# Fitting a nanobody to the strands of Rof

A phenylalanine, its aromatic ring next to a leucine on a β-strand, marked the site where this nanobody met its target, the transcriptional antiterminator Rof from a Gammaproteobacteria bacterium. Every structure and binding effect described here was computed rather than measured.

Target sequence: MKKSGTPYHPIPCADYSRYECAIVQHQYLRLAWQDQQNFLQLHKVRPVDLLTRASEEFIIVLDEENHRHQVRLDYIRHCTILGNLCQ

Starting nanobody: QVQLVESGGGSVQAGGSLRLSCAASGSLSSLKITAWFRQAPGKGREGVAVIVFGIGGSDAVKGRFTISQDNAKNTLYLQMNSLKPEDTAMYYCAATSTLDIKGNLFSDSVYDYWGQGTQVTVSS

Backbone model:
Amino acid sequence: MKKSGTPYHPIPCADYSRYECAIVQHQYLRLAWQDQQNFLQLHKVRPVDLLTRASEEFIIVLDEENHRHQVRLDYIRHCTILGNLCQ
Amino acid sequence: QVQLVESGGGSVQAGGSLRLSCAASGSLSSLKITAWFRQAPGKGREGVAVIVFGIGGSDAVKGRFTISQDNAKNTLYLQMNSLKPEDTAMYYCAATSTLDIKGNLFSDSVYDYWGQGTQVTVSS
């Protein structure tokens, strides 16, 4: 497990639940996060999973080019729900 | 169209602080992503701080710069602390209103509107 530049700070349970609901409801998100190089990424993504590793929580998303991103939840800077895939 | 005008540049000793301002001619709240960029002589233009949808700033200088936005005054700010000679550059305000933005927001190709720049010089 690589060591992050910052200790993980758990997000509020309500925010975690919103990510869970987005996965179950097959929603797209506009998600902004700080990447490993501390640049701010912004993508339209489909959230596909949540996982916990070494006491850190991550969301797994696919961008419009189907690239997979594993994003630690406390690095998320903005999230907008864009609607369902069927729209 | 939106016009952006920077101000607040100048000379400062290393370790000092400056606050840059960027006045927008249109409603700043309609600009979805706003940022500060800089360009040192002989270097490419690089992003230094970004705000997404007027919320939550991010910077590329390890927390020394803070970007903020006052929509009531239509002004974007860059608070620059612990300045170093390597921060010497022309600083630009940038923005875009398009929602079809993707990728690295520190890339200058994301932004549609640019100011003319304000010079910051940091002496040792």

Numbering is sequential along each chain, not by an antibody scheme. In the starting model, the binder's CDR3 lay against that strand, with Gly103 and Leu105 forming backbone-to-backbone hydrogen bonds to target Leu42 and Leu40, respectively. Binder Asn104 and Phe106 rested against the phenylalanine, Phe39, while CDR2 reached target Arg30, Gln34, Asn38, Leu40 and His78. Each mutant was made from, and compared with, the best design so far, called the parent.

## CDR3 and the target's Phe39 strand

With I33R/K102I, binding to Rof would probably have been compromised. In the parent, CDR1 Ile33 grazed target Leu42, and CDR3 Lys102 formed a salt bridge with target Glu64. The mutant could not be placed reliably on Rof. It put a charge near a hydrophobic side chain and removed another from an ion pair, so either change might have been responsible. The parent was kept.

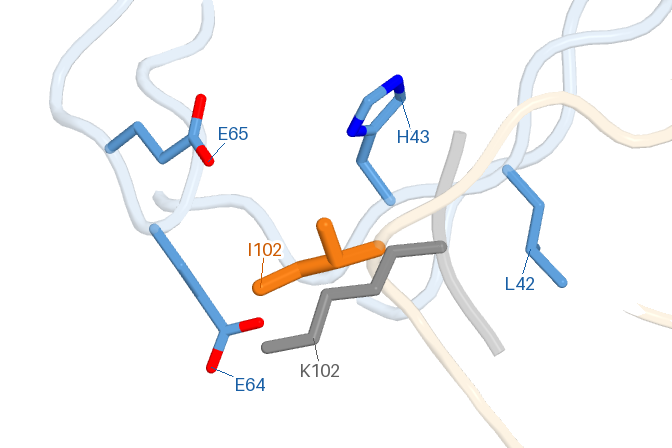
K102I is overlaid on the parent's pose near target Leu42, His43, Glu64 and Glu65, with the old side chain gray, the new one orange and target residues blue. These views use one predicted model apiece and draw its polar contacts as dashes; only those that persist from model to model count as bonds in the text.

As I read the prediction, N104Y/F106T was a loss for binding. Both original binder residues leaned on target Phe39, and Phe106 also covered target Leu40, but the mutant had no dependable pose. Threonine offers much less hydrophobic surface than phenylalanine, and tyrosine may have crowded the space that asparagine filled. Neither was retained.

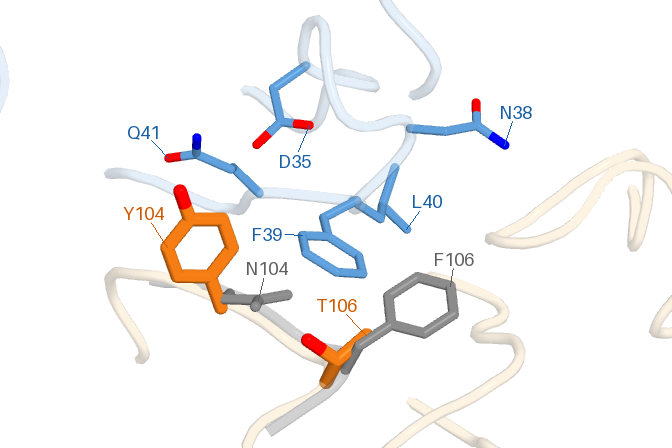
N104Y/F106T is shown with target Asn38, Phe39, Leu40 and Gln41.

Following K102S/F106Y, the binder was predicted to hold Rof more tightly, and it became the parent. Ser102 gave up the salt bridge and only brushed target Leu42, His43, Lys44 and Glu64, while Tyr106 kept a ring against target Phe39 and Leu40. Binder Phe53 lost its contact with target Arg30, and binder Ser58 its hydrogen bond to target Gln34. The salt bridge thus seemed dispensable, though the contacts did not explain the gain.

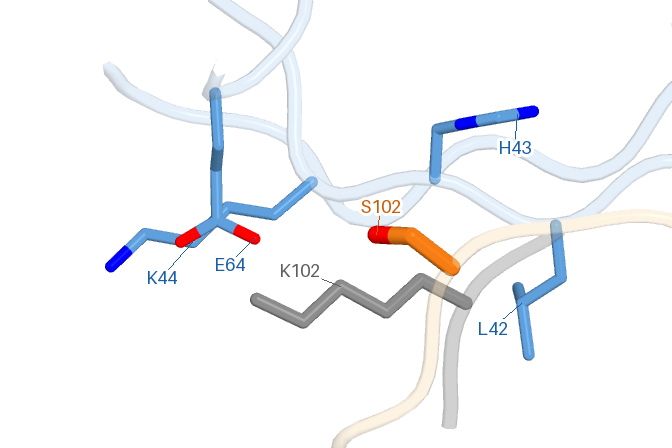
K102S is shown with target Leu42, His43, Lys44 and Glu64.

## CDR2 near target His78, and the CDR3 backbone

I55P was binding-neutral in the model and was not carried forward. Ile55 in CDR2 had rested on target His78, whereas proline found no lasting partner. The pose shifted, bringing binder Val50 against target Leu40, binder Val52 against target His78, and binder Asp100 into a salt bridge with target Arg30. These contacts may have offset the loss.

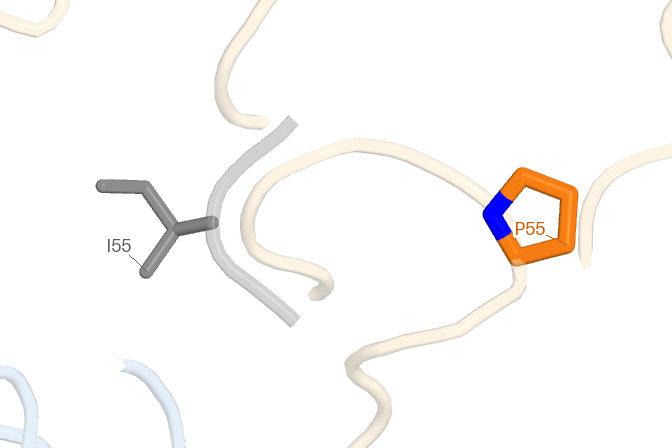
I55P is shown with the parent overlaid on the new pose and no target residue near enough to draw.

The binder with N104Y/Y106L fell far below the parent in predicted binding. Its original residues had contacted target Phe39, with Tyr106 also meeting target Leu40, and no convincing pose remained. Leucine preserved hydrophobic character at 106, but that was apparently insufficient alongside a bulky tyrosine at 104.

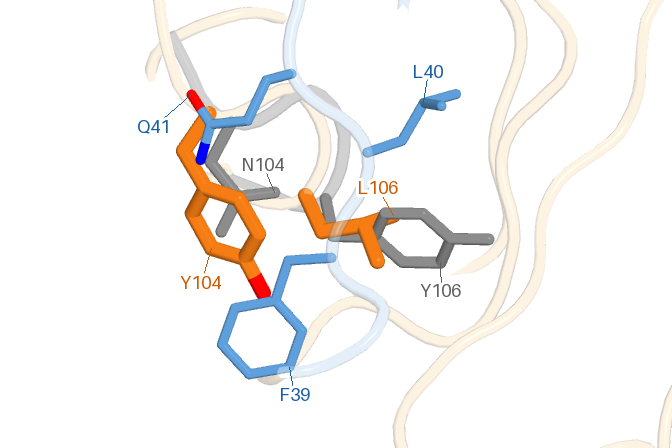
N104Y/Y106L is shown with target Phe39, Leu40 and Gln41.

Had G103Y been adopted, binding would probably have been severely compromised. Binder Gly103 paired its backbone with that of target Leu42, and the mutant had no reliable placement. Glycine lets two backbones approach closely and tolerates unusual backbone angles, and tyrosine could have interfered with either property.

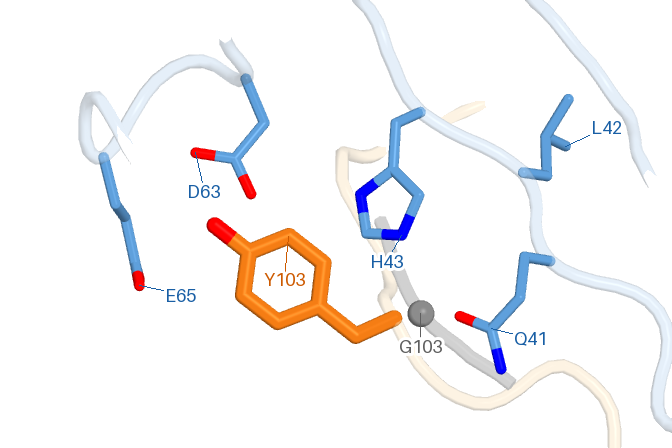
G103Y is shown with target Gln41, Leu42, His43, Asp63 and Glu65.

To my eye, G103N was a large predicted loss for binding. Again, the backbone pairing with target Leu42 gave way to an uncertain pose. Asparagine is smaller than tyrosine and can often replace glycine in turns, so its failure suggested that even a modest side chain lacked room.

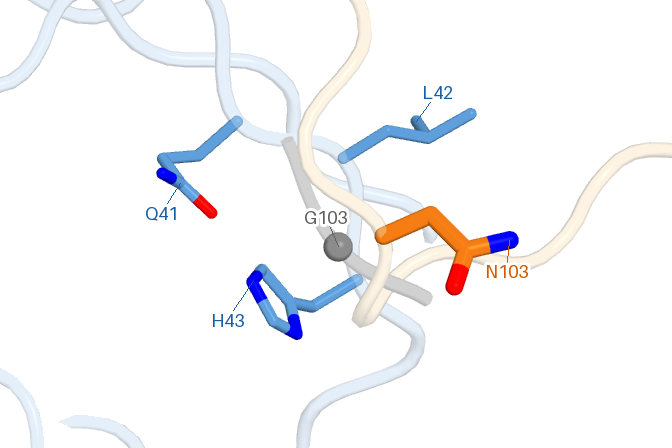
G103N is overlaid on the parent's pose beside target Gln41, Leu42 and His43.

Following I55K, the binder was expected to bind about as tightly as the parent, which stayed in place. Lysine lost isoleucine's contact with target His78 and made no steady replacement. As with proline, binder Val50, Val52 and Asp100 picked up target Leu40, His78 and Arg30, respectively. Two such different substitutions implied a tolerant position.

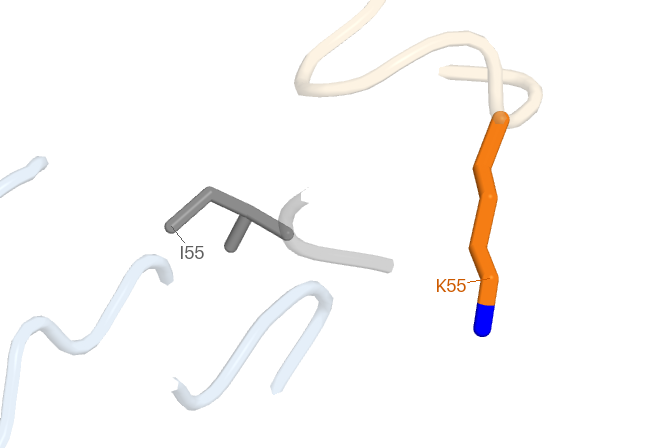
I55K is shown with the parent overlaid on the new pose and no target residue within drawing range.

## Around target Leu42 and Arg30

I33F was a large loss for modelled binding. Ile33 in CDR1 had only skimmed target Leu42, yet phenylalanine left the binder without a trustworthy pose. So faint a contact hardly explained the result, although the ring might have disturbed the packing of the binder's own loops.

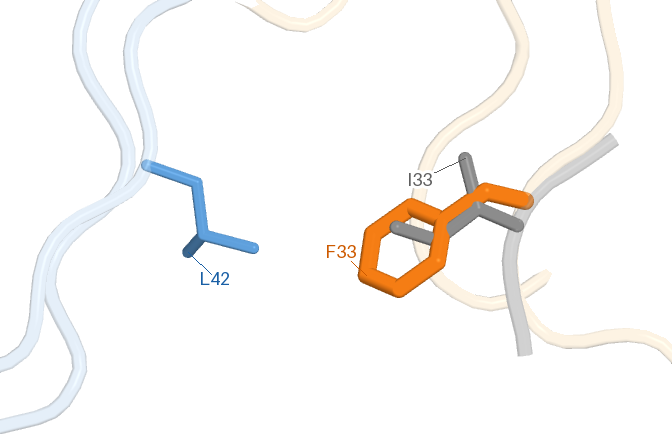
I33F is shown beside target Leu42.

The binder with L99I/N104D was computed to underperform the parent by a wide margin. In CDR3, Leu99 had lain against target Arg30 and hydrogen-bonded to it through the backbone, while Asn104 touched target Phe39. The mutant's placement was uncertain. Isoleucine's branch near the backbone could have strained the loop, or aspartate's charge could have been unwelcome beside an aromatic ring.

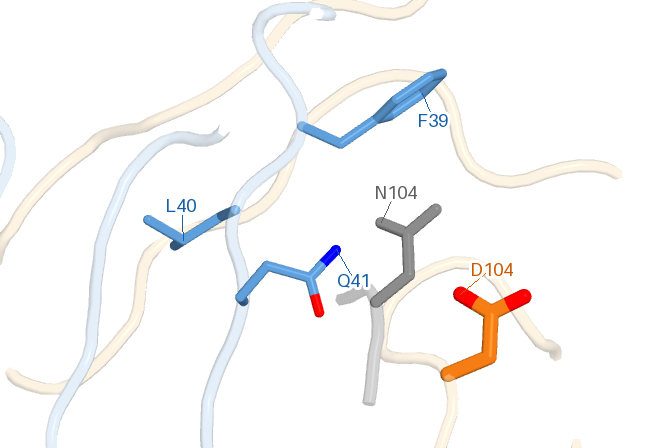
N104D is shown with target Phe39, Leu40 and Gln41.

If I101Y/G103Y had been kept, binding would probably have suffered greatly. Both binder positions had engaged target Leu42, Ile101 by packing and Gly103 through its backbone, and no credible pose survived. G103Y had already done comparable damage alone, so this mutant revealed little about tyrosine at 101.

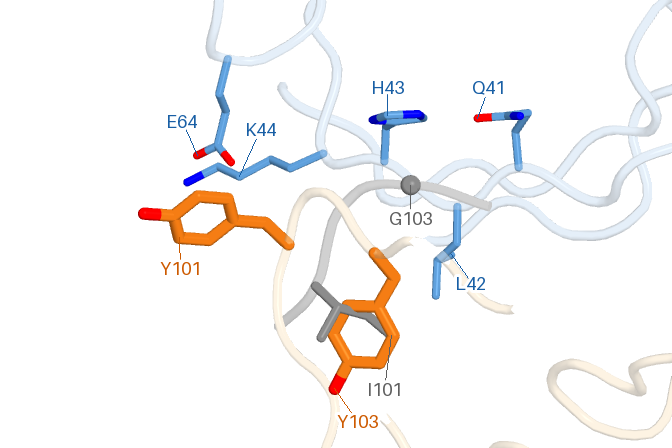
I101Y/G103Y is shown with target Gln41, Leu42, His43, Lys44 and Glu64.

The way I saw it, G103Y/L105Y was a heavy loss for predicted binding. Binder Leu105 had paired its backbone with target Leu40 while nestling against both Leu40 and Leu42, a natural hydrophobic match. With both strand-pairing residues replaced, the binder could not be positioned with confidence. G103Y again masked any effect of its companion.

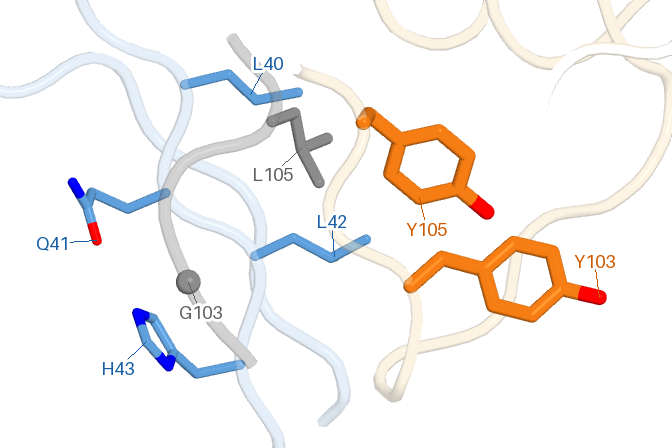
G103Y/L105Y is shown with target Leu40, Gln41, Leu42 and His43.

## The CDR2 glycines and the flanks of CDR3

Following G56Y, the binder was predicted to bind more tightly, and the change was carried forward. Neither glycine nor tyrosine at this CDR2 position made steady contact with Rof, and binder Tyr106 lost its contact with target Leu40. The contacts offered no explanation, though replacing glycine may have restrained a flexible loop.

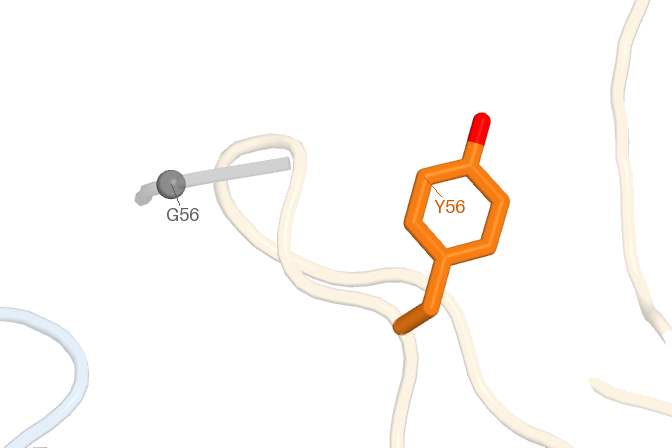
G56Y is shown with the parent overlaid on the new pose and no target residue close enough to appear.

L99W was a loss for computed binding and was dropped. The binder's backbone hydrogen bond to target Arg30 persisted, but leucine's packing against that residue disappeared. Arginine has a hydrocarbon stem that leucine can lie along, and the broad, rigid tryptophan ring presumably fitted less well.

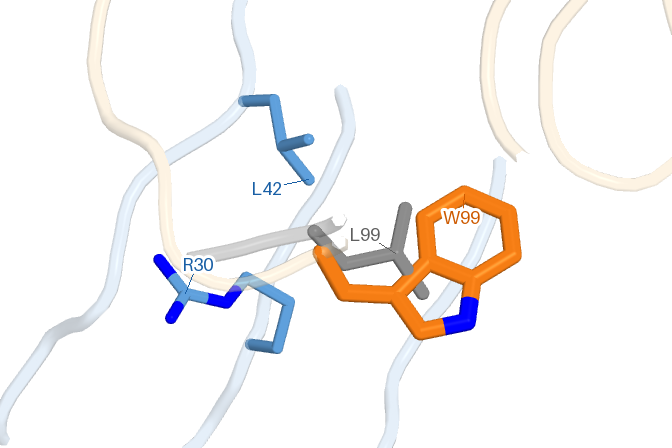
L99W is shown with target Arg30 and Leu42.

The binder with I101V/D108S outbound the parent in the prediction and replaced it. The shorter Val101 only grazed target Leu42, where isoleucine had packed, and neither residue at binder position 108 held a steady contact. Binder Tyr106 regained target Leu40. Trimming one side chain or removing the other's charge may have let CDR3 settle, but neither change was tested alone.

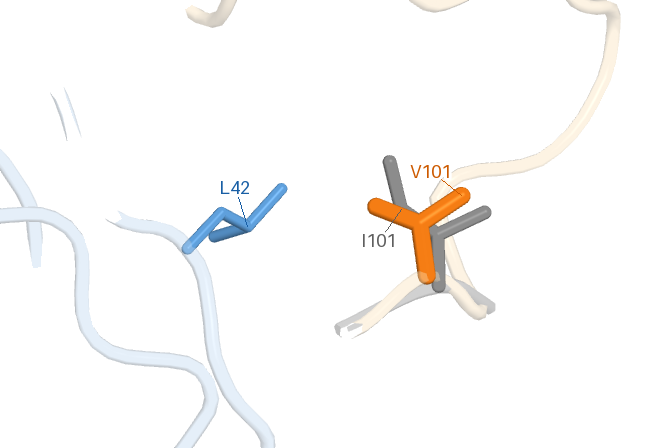
I101V is shown beside target Leu42.

With G57Y, binding would probably have been improved, and this mutant became the parent. Binder position 57 had no lasting contact with Rof before or after, but neighbouring Tyr56 now lay against target Leu40. The benefit therefore looked indirect, perhaps arising from a CDR2 shape that presented the adjacent ring to a hydrophobic partner.

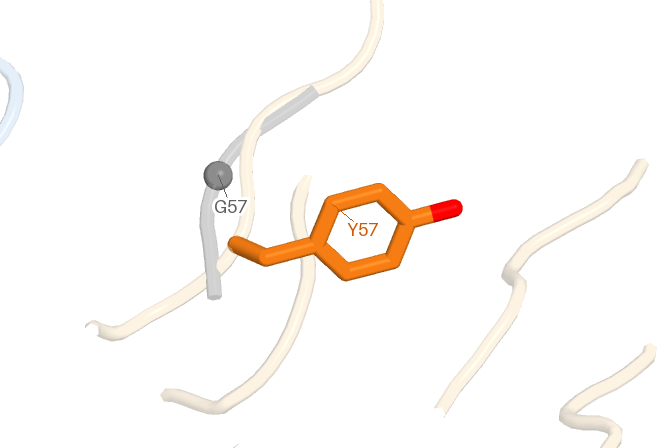
G57Y is shown with no target residue near enough to draw.

## Along CDR3, facing target Phe39 to His43

As I read the model, Y106S was a loss for binding. Binder Tyr106 had spanned target Phe39 and Leu40, whereas serine reached only Phe39. A new salt bridge from binder Asp100 to target Arg30 did not make up the difference. This single change supported the value of a large side chain at 106, and tyrosine stayed.

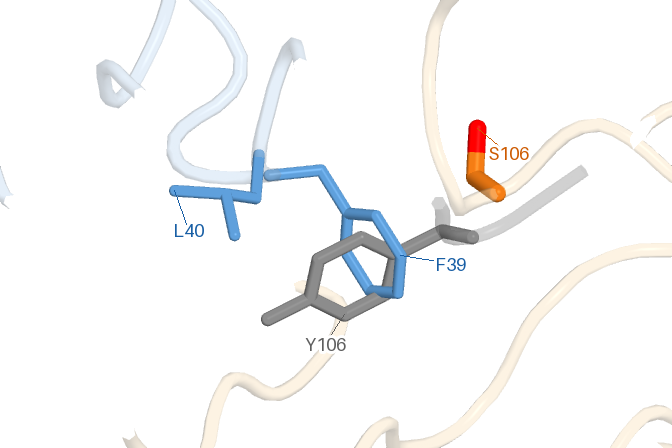
Y106S is shown with target Phe39 and Leu40.

Following T98S, the binder was expected to bind about as tightly as before, so the parent was retained. Neither residue at this CDR3 position touched Rof consistently. Removing a methyl group while keeping the hydroxyl apparently mattered little there.

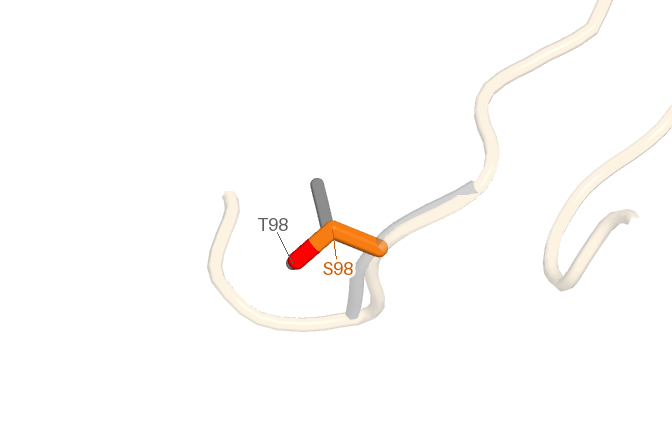
T98S is shown with no target residue within drawing range.

G103F was a large loss for predicted binding and was rejected. Phenylalanine merely brushed target Leu42 and His43, and the backbone hydrogen bond to Leu42 vanished. So did a hydrogen bond that binder Ser102 made to target His43 in this parent. As with tyrosine and asparagine, a side chain seemed to keep the loop off the strand.

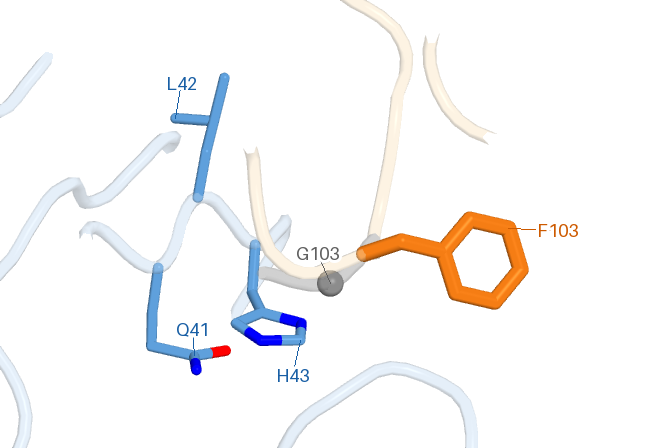
G103F is shown with target Gln41, Leu42 and His43.

## The whole interface

The best design carried G56Y/G57Y/I101V/K102S/F106Y/D108S and was predicted to bind far better than the starting nanobody.

Final nanobody: QVQLVESGGGSVQAGGSLRLSCAASGSLSSLKITAWFRQAPGKGREGVAVIVFGIYYSDAVKGRFTISQDNAKNTLYLQMNSLKPEDTAMYYCAATSTLDVSGNLYSSSVYDYWGQGTQVTVSS

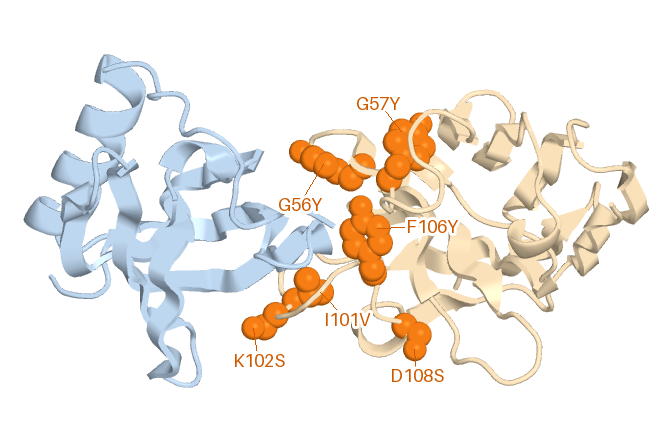
The final complex is shown with the target pale blue, the binder pale orange and side chains that differ from the start as orange spheres.

In this confidently modelled interface, CDR3 kept both backbone bonds to the target strand, with binder Val101 resting on target Leu42 and binder Ser102 hydrogen-bonded to target His43. From CDR2, Phe53 covered target Ala32, Leu42 and His78, Tyr56 met target Leu40 and Arg77, and Asp59 hydrogen-bonded to target Asn38. Binder Asp100 sat near target Glu64, a possible repulsion that went untested.

Above all, the predictions favored a binder whose backbone paired with target Leu40 and Leu42, using glycine at 103 and keeping leucine at 105. Around that core, they favored an aromatic ring at binder position 106 across target Phe39 and Leu40, leucine at 99 against target Arg30, and tyrosines at 56 and 57 in CDR2. The binder's smaller Val101, Ser102 and Ser108 were supported only in paired changes, as was keeping Asn104, while positions 55 and 98 tolerated what was tried. The predictions argued against enlarging binder residues 33 or 99, shrinking 106 and, most consistently, adding a side chain at 103.